Interface mutations in a minibinder against an HMA domain

The starting design is a 93-residue helical minibinder that lays its first two helices against the target, an HMA domain-containing protein from Pseudomonadota.

Starting design: SNSSSSEAAREFLRKAAEELRKLRRKLRRLKRGGGKDSREARRELQRQARDFSRAFRRQAADFEDEDDEEFERRVDEFERQIEEIEREIEELQ

Target: MIFFIIGALPNAIAWAQESTTTVIQVDGLSCPFCTYGLEKQLKKVVGVGSVSIDMKEGKATITMQQSVDDSVLRQAVEKAGFTARNISHR

Predicted structure:
């Protein structure tokens, strides 16, 4: 049945819109336990979808389902015990 | 409210225990490996232990509002164990 394909495409396009990617450069990520705490704090932020942390490069990559102020992201990083050096939106 | 908080606290301590075991394994390997590449390996392990100590203390503070004396005793025990590891790393200079 072609029907649910048609229905899905318009809605998906309308909301496929803005899973924007934000990259946060973070100091102090030298242990696995450190990344656990950072991930928890970032996931508490309303609008954050997924969190991926690269310990080697010291960065957190997050998907945003809603617009979130950079200051909120910085506070989440600082509450986890780290420092946000740079926040880049893609 | 209480059940959700207790689960988070137990998971936190479980994750911390896992990290402690990893640090102890790395420390044992460093002691056995001798001086081959020990200076850089020691500095890296020391950095990891210090980052763990800071992260543990900062994250443990999330549970202070729960007024859980058993949790606080376990936190104190972890802090003592982390300090011991840091001293042992320092002794490898």
């Amino acid at each position: 049945m072609i029907f649910f394909i048609i229905g899905a495409l318009p809605n998906a396009i309308a909301w496929a819109q803005e899973s924007t990617t934000t990259v946060i450069q973070v100091d102090g990520l030298s242990c696995p336990f450190c990344t656990y705490g950072l991930e928890k704090q970032l996931k508490k932020v309303v609008g954050v979808g997924s969190v991926s942390i690269d310990m080697k490069e010291g960065k957190a990559t997050i998907t945003m389902q809603q617009s979130v102020d950079d200051s909120v992201l910085r506070q989440a990083v600082e509450k986890a015990g780290f420092t946000a050096r740079n926040i880049s939106h893609r | 409210s209480n059940s959700s908080s207790s689960e988070a606290a137990r998971e936190f301590l479980r994750k911390a225990a896992e990290e402690l075991r990893k640090l102890r394994r790395k420390l044992r390997r460093l002691k056995r490996g001798g001086g081959k590449d020990s200076r850089e390996a020691r500095r890296e392990l020391q950095r990891q232990a210090r980052d763990f100590s800071r992260a543990f203390r900062r994250q443990a503070a999330d549970f202070e509002d729960e007024d859980d004396e058993e949790f606080e005793r376990r936190v104190d025990e972890f802090e003592r164990q982390i300090e011991e590891i840091e001293r042992e790393i320092e002794e490898l200079q």

Binder residues Phe12, Lys15, Ala16 and Glu19 of helix 1 and Phe52, Ala55, Phe56 and Gln59 of helix 2 surround target Phe33. All structures and changes in binding are computed, not measured. Each variant mutates the best binder so far, called the reference, and its mutations are kept only if it improves on that design.

F12V/E19F replaces two residues touching target Phe33, with Glu19 also meeting target Cys31. The binder's predicted hold is about unchanged, so the reference stays. Val12 additionally reaches target Tyr36 and Phe19 target Pro32, apparently without net benefit.

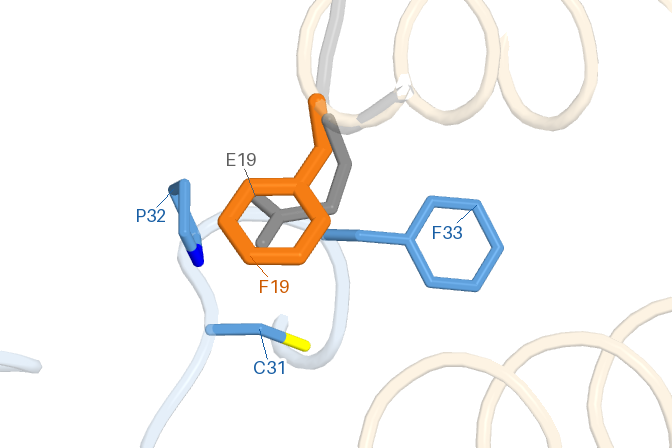
E19F beside target Cys31, Pro32 and Phe33, with the old binder overlaid on the new pose (old side chain gray, new orange, target blue). These views use one predicted model apiece and draw its polar contacts as dashes; the text counts only contacts that most of the models share.

A16F/Q48L/R58S/Q59G alters contacts with target Phe33, Ser30, Gly81 and Gly37. The binding outlook is likely negative. No reliable pose emerges, but phenylalanine may crowd target Phe33, and glycine may destabilize helix 2.

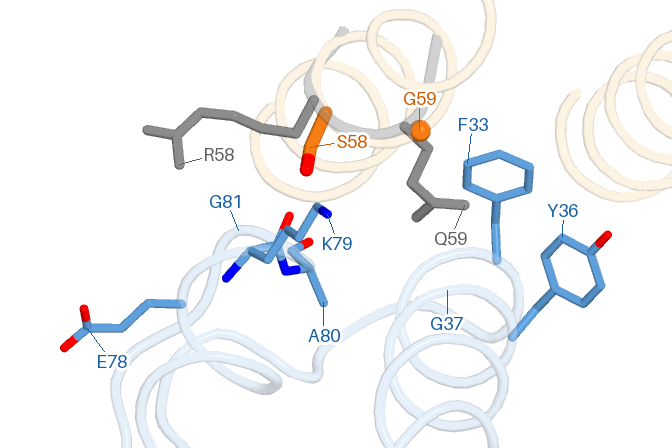
R58S/Q59G overlaid on the earlier pose, near target Phe33, Tyr36, Gly37 and Glu78 to Gly81.

E11Y/F12M/Q59S/D62Q changes residues that graze target Tyr36, lie against its Phe33 and Gly37, and hydrogen-bond to its Gln41. The modelled complex appears less stable than the reference. Its geometry is uncertain, though the short Ser59 could leave a gap over the target helix.

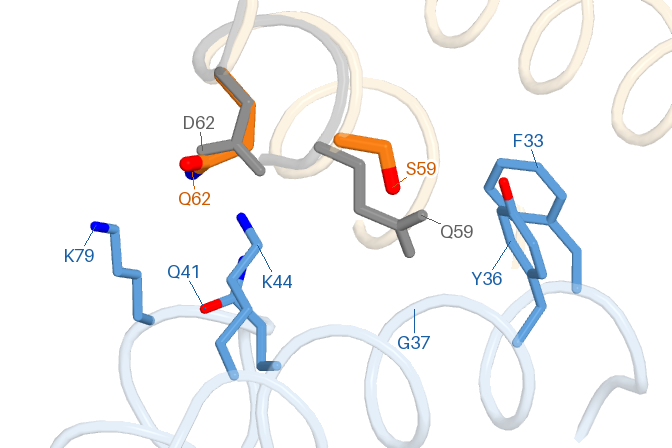
D62Q/Q59S overlaid on the earlier pose, near target Phe33, Gly37, Gln41 and Lys44.

F12Y/A55P/Q59I replaces three neighbors of target Phe33, of which Ala55 also meets target Cys34 and Phe82. The predicted interface is worse than the reference's. The binder cannot be placed reliably; proline, lacking a backbone amide hydrogen, plausibly disrupts helix 2.

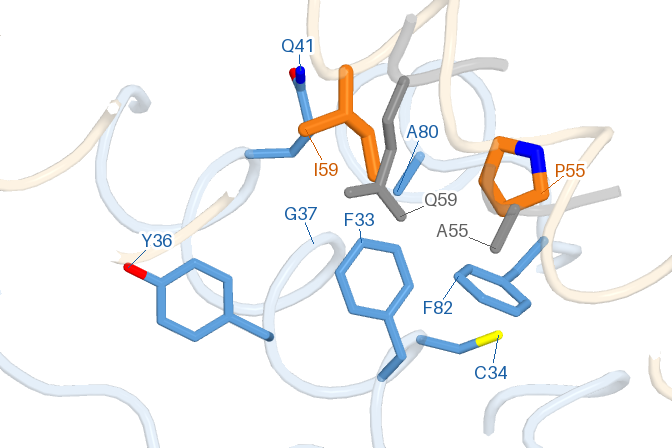
Q59I/A55P near target Phe33, Cys34, Gly37 and Phe82.

E19Q/R47Y/Q48Y/F52Y affects two residues against target Phe33 and two, Arg47 and Gln48, near target Ser30. The reference is expected to remain the better binder. The new contacts are unresolved, but three tyrosines may be hard to accommodate here.

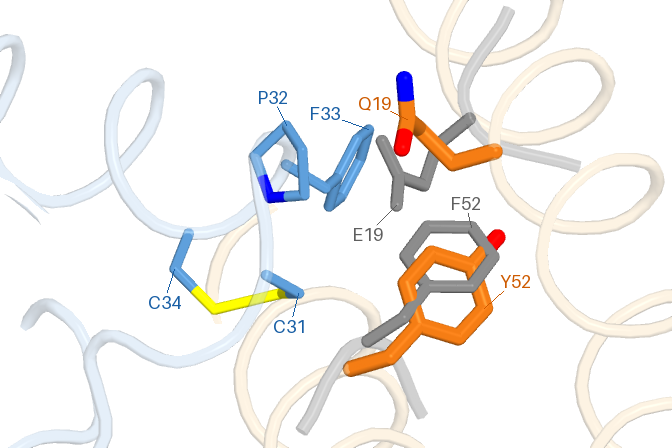
E19Q/F52Y beside target Cys31 to Cys34.

A8E/A55S changes Ala8 in helix 1, which has no steady partner, and Ala55, against target Phe33, Cys34 and Phe82. The predicted hold tightens, and this variant becomes the reference. Ser55 retains target Phe33 and Cys34, while Glu8 makes no persistent contact, so the contacts do not explain the gain.

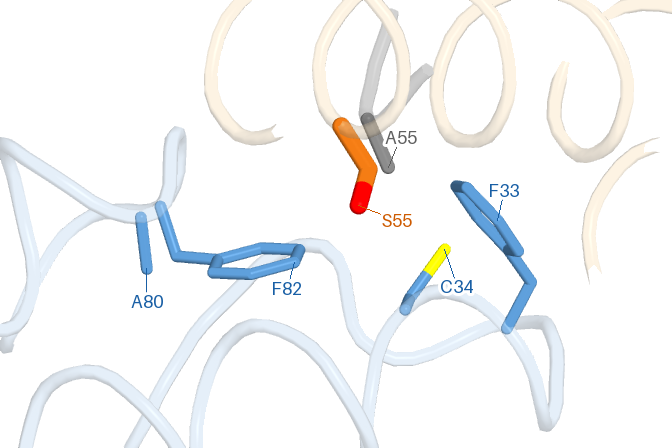
A55S among target Phe33, Cys34, Ala80 and Phe82.

A16E/F52Y/D62F replaces two neighbors of target Phe33, along with Asp62, which hydrogen-bonds to target Gln41 and now pairs with target Lys44. The predicted effect on binding is strongly negative. No dependable pose results, but phenylalanine cannot make those polar interactions, and Glu16 may bury a charge.

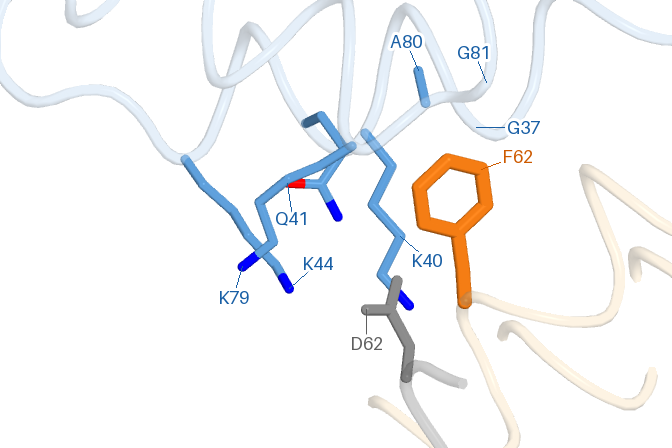
D62F near target Lys40, Gln41 and Lys44.

F12Y/F52L/R54H changes two rings against target Phe33 and a helix 2 arginine bonded to the backbone of target Gly81. The computed complex appears far less stable. Its arrangement is unclear; histidine may fall short of that backbone, and leucine may cover target Phe33 poorly.

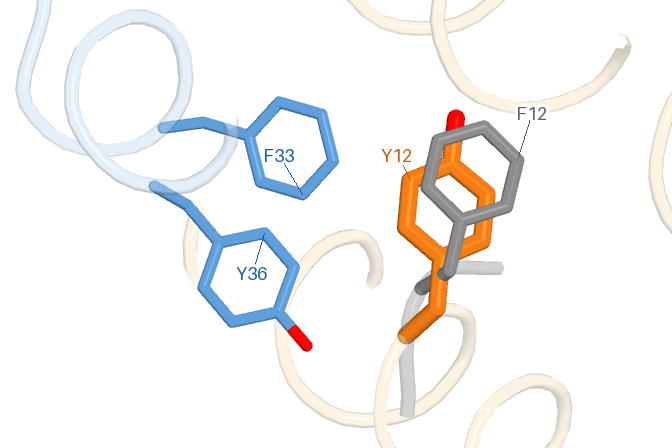
F12Y beside target Phe33 and Tyr36.

R47A/Q48F/R58A replaces two helix 2 residues that only brush target Ser30, plus Arg58, which bonds to the backbone of target Glu78 and lies against its Ala80 and Gly81. The predicted interface improves, making this the reference. Phe48 rests on target Cys31 and Pro32, and Ala58 keeps target Ala80. Binder Asp51 gains a bond to the backbone of target Ser30, while Glu19 leaves target Cys31. Added nonpolar packing may help, although no mutation is isolated.

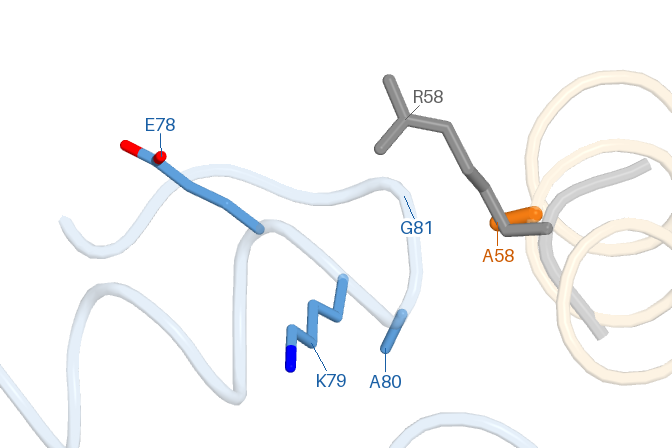
R58A beside target Glu78 to Gly81.

S55D/Q59H alters Ser55, now against target Phe33, Cys34 and Phe82, and Gln59, which bonds to the backbone of target Phe33. The reference is predicted to be much the better binder. The pose is unreliable, but a carboxylate at 55 would probably be costly in such nonpolar surroundings.

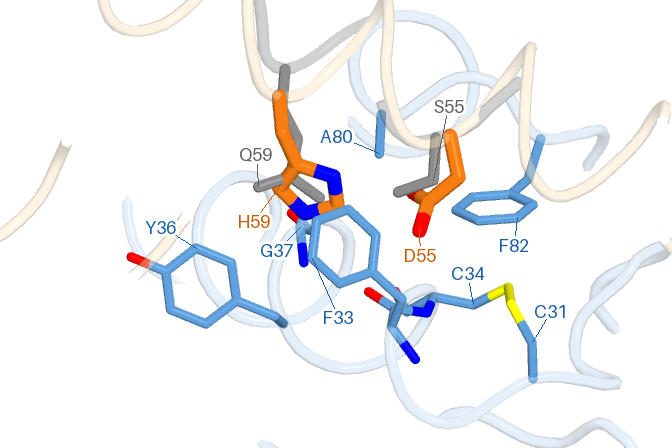
S55D/Q59H near target Phe33, Cys34, Gly37 and Phe82.

E8Y/R54D replaces Glu8, which by now forms a salt bridge with target Lys40, and Arg54, against target Gly81. The predicted hold loosens greatly. New contacts cannot be assigned, but tyrosine forfeits the charge pair, and aspartate may suit nearby backbone carbonyls poorly.

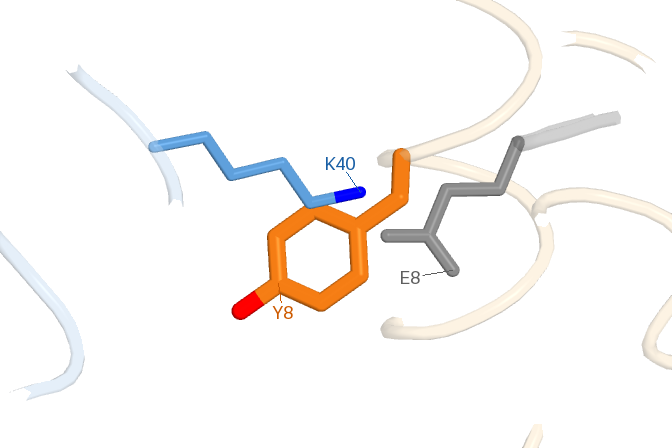
E8Y beside target Lys40.

F12I/K15L/F52W/F56Y changes four residues around target Phe33, with Lys15 also touching target Tyr36. The computed binding outlook is strongly negative. All four keep their partners, so contacts alone do not explain the loss; the pocket may be sensitive to side-chain shape.

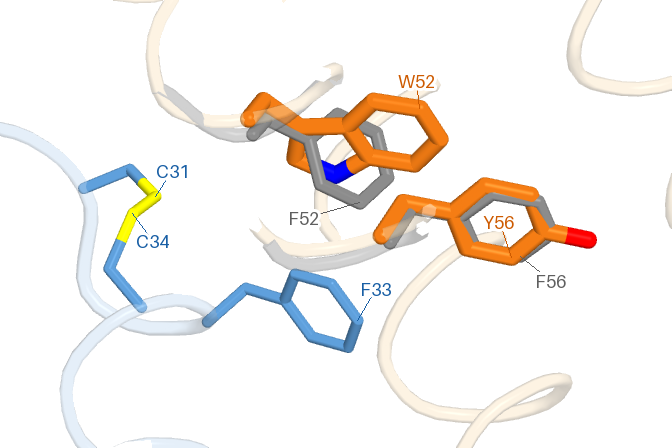
F52W/F56Y near target Cys31, Phe33 and Cys34.

K15R/F48Q/Q59M/E88Q changes Lys15 (on target Phe33 and Tyr36), Phe48 (on target Cys31 and Pro32), Gln59 (on target Phe33 and Gly37) and Glu88, which lacks a steady contact in helix 3. The modelled complex appears more stable and becomes the reference. Met59 spans target Gly37, Lys40, Gln41 and Ala80, Arg15 keeps the same partners, and Gln48 takes over from Asp51 in bonding to the backbone of target Ser30. Ser55 leaves target Cys34 and bonds to the backbone of target Ala80, while Glu19 regains target Cys31. Flexible methionine may fill the space between the target's helices, though the credit cannot be apportioned.

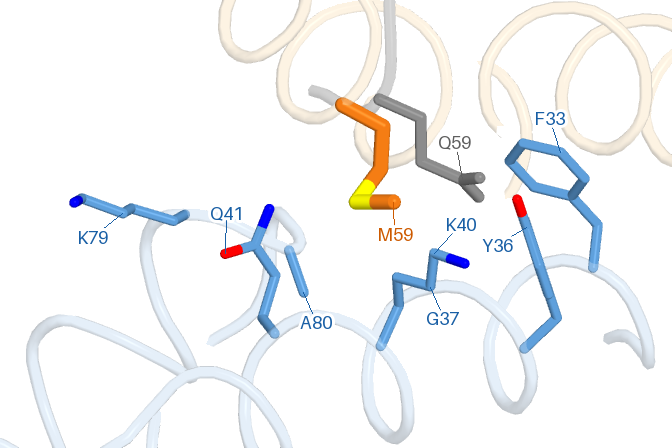
Q59M among target Gly37, Lys40, Gln41 and Ala80.

R15K/E19I/Q48N/F52M alters three neighbors of target Phe33, including Glu19, now bonded to its backbone, and the glutamine bonded to target Ser30. The predicted interface is far worse. Both hydrogen bonds disappear and Lys15 touches only target Tyr36, losses that plausibly account for the decline.

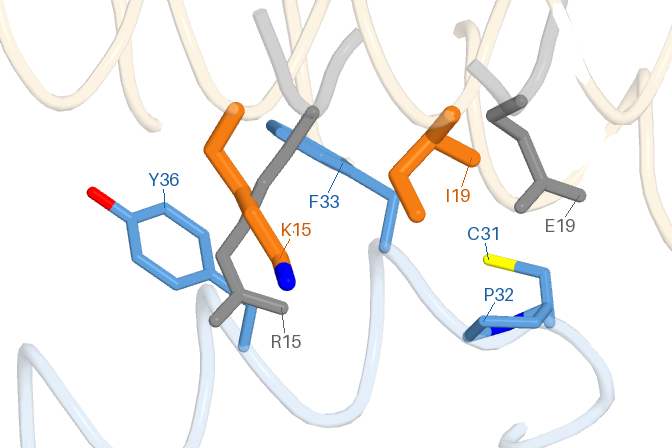
E19I/R15K near target Cys31, Pro32, Phe33 and Tyr36.

E8A/R54W/F56M/D62E changes partners of target Lys40, Gly81, Phe33 and the Gln41 and Lys44 pair, respectively. The reference is expected to bind far better. Glu62 preserves both polar interactions, so the lost salt bridge at 8, weaker contact at 54 or missing ring at 56 are likelier causes.

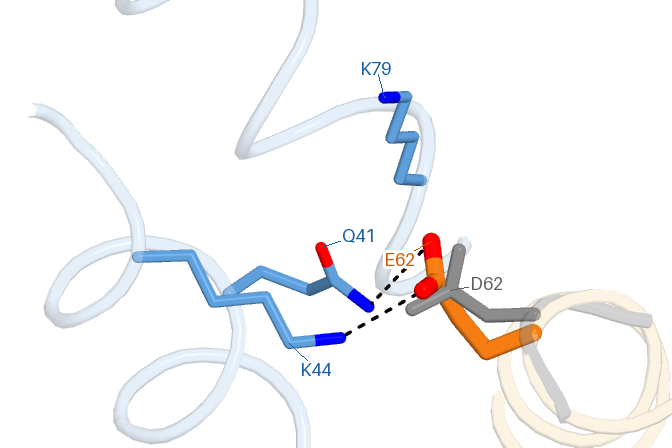
D62E beside target Gln41, Lys44 and Lys79.

F12D/E19N/A47R/M59N replaces two neighbors of target Phe33, an alanine grazing target Ser30 and the methionine spanning the target's helices. The predicted hold weakens sharply. No trustworthy pose is found; Asp12 and Asn59 probably sacrifice nonpolar packing.

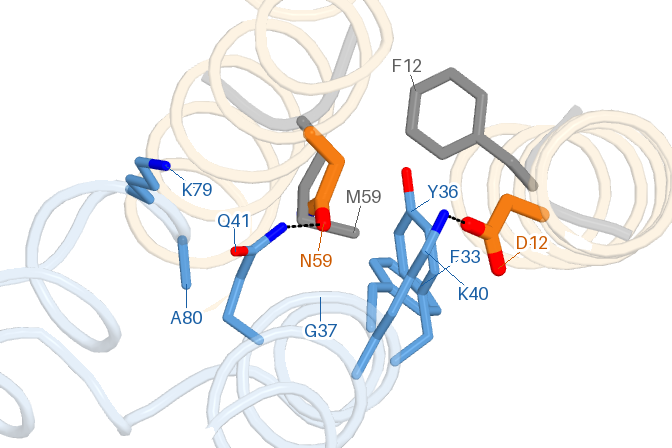
M59N/F12D near target Phe33, Gly37, Lys40, Gln41 and Ala80.

R15K/S55A/A58R/M59Q restores four starting residues at positions facing target Phe33, Tyr36, Gly37 and the stretch around Ala80. The predicted effect on binding is strongly negative. Arg58 and Gln59 bond to the target backbone, but positions 19 and 55 lose their backbone bonds, and 59 no longer reaches target Lys40 or Gln41. The new hydrogen bonds apparently do not compensate.

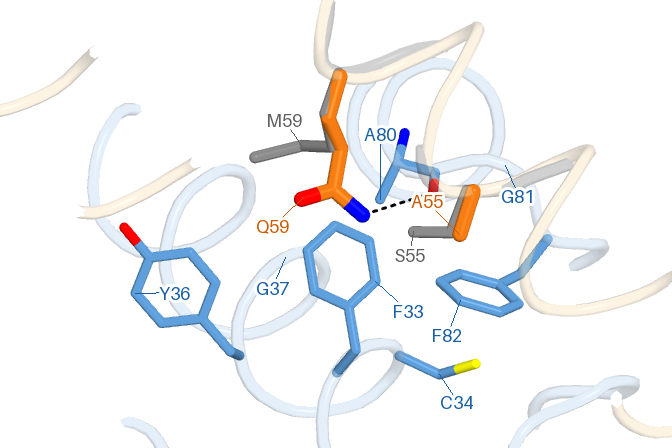
M59Q/S55A near target Phe33, Gly37, Ala80 and Phe82.

R15V/E19T/M59F changes two helix 1 partners of target Phe33 and the methionine reaching target Gln41 and Ala80. The modelled complex appears much less stable. Val15 and Thr19 keep their contacts, but Phe59 shifts toward target Phe33 and Tyr36, and Ser55 loses its bond to target Ala80. A rigid ring may fit this space less well than methionine.

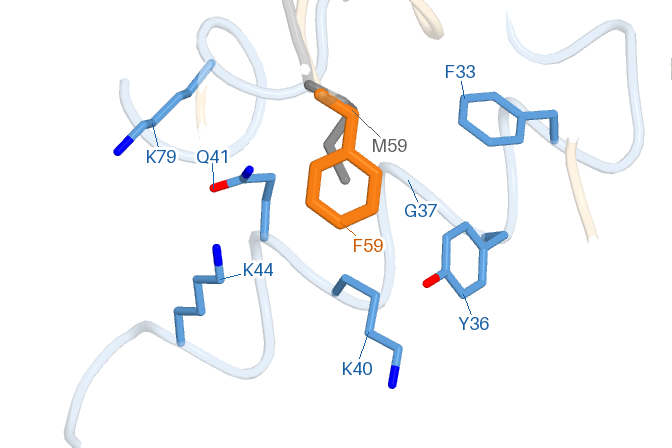
M59F near target Phe33, Tyr36, Gly37, Lys40 and Gln41.

The best design overall carries A8E/K15R/R47A/A55S/R58A/Q59M/E88Q, with position 48 back at glutamine. It is predicted to bind far better than the start, and its interface is modelled with confidence.

Final design: SNSSSSEEAREFLRRAAEELRKLRRKLRRLKRGGGKDSREARRELQAQARDFSRSFRAMAADFEDEDDEEFERRVDEFERQIEEIERQIEELQ

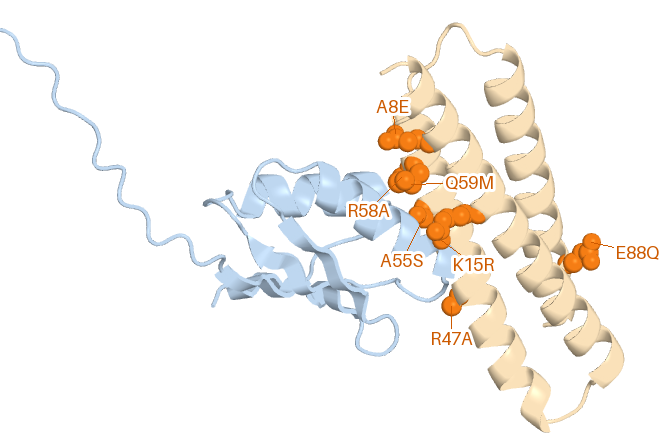
The final complex, with the target pale blue, the binder pale orange and side chains differing from the start as orange spheres.

The predictions favor a binder that encloses target Phe33 with phenylalanines at 12, 52 and 56, a small Ala16, and the long side chains of Arg15 and Glu19. Beside this pocket, they favor a small, neutral hydrogen-bonding residue at 55 and a flexible nonpolar one at 59, both reaching target Ala80. Polar residues line the rim: Glu8 and Asp62 pair with target Lys40 and Lys44, Gln48 and Asp51 bond to target Ser30, and Arg54 covers target Gly81. Because mutations always come in groups, these individual preferences remain inferences. The predictions argue against acidic residues at 12, 16 or 55, reshaping the three phenylalanines, removing the salt bridges, and placing proline or glycine on the contact face of helix 2.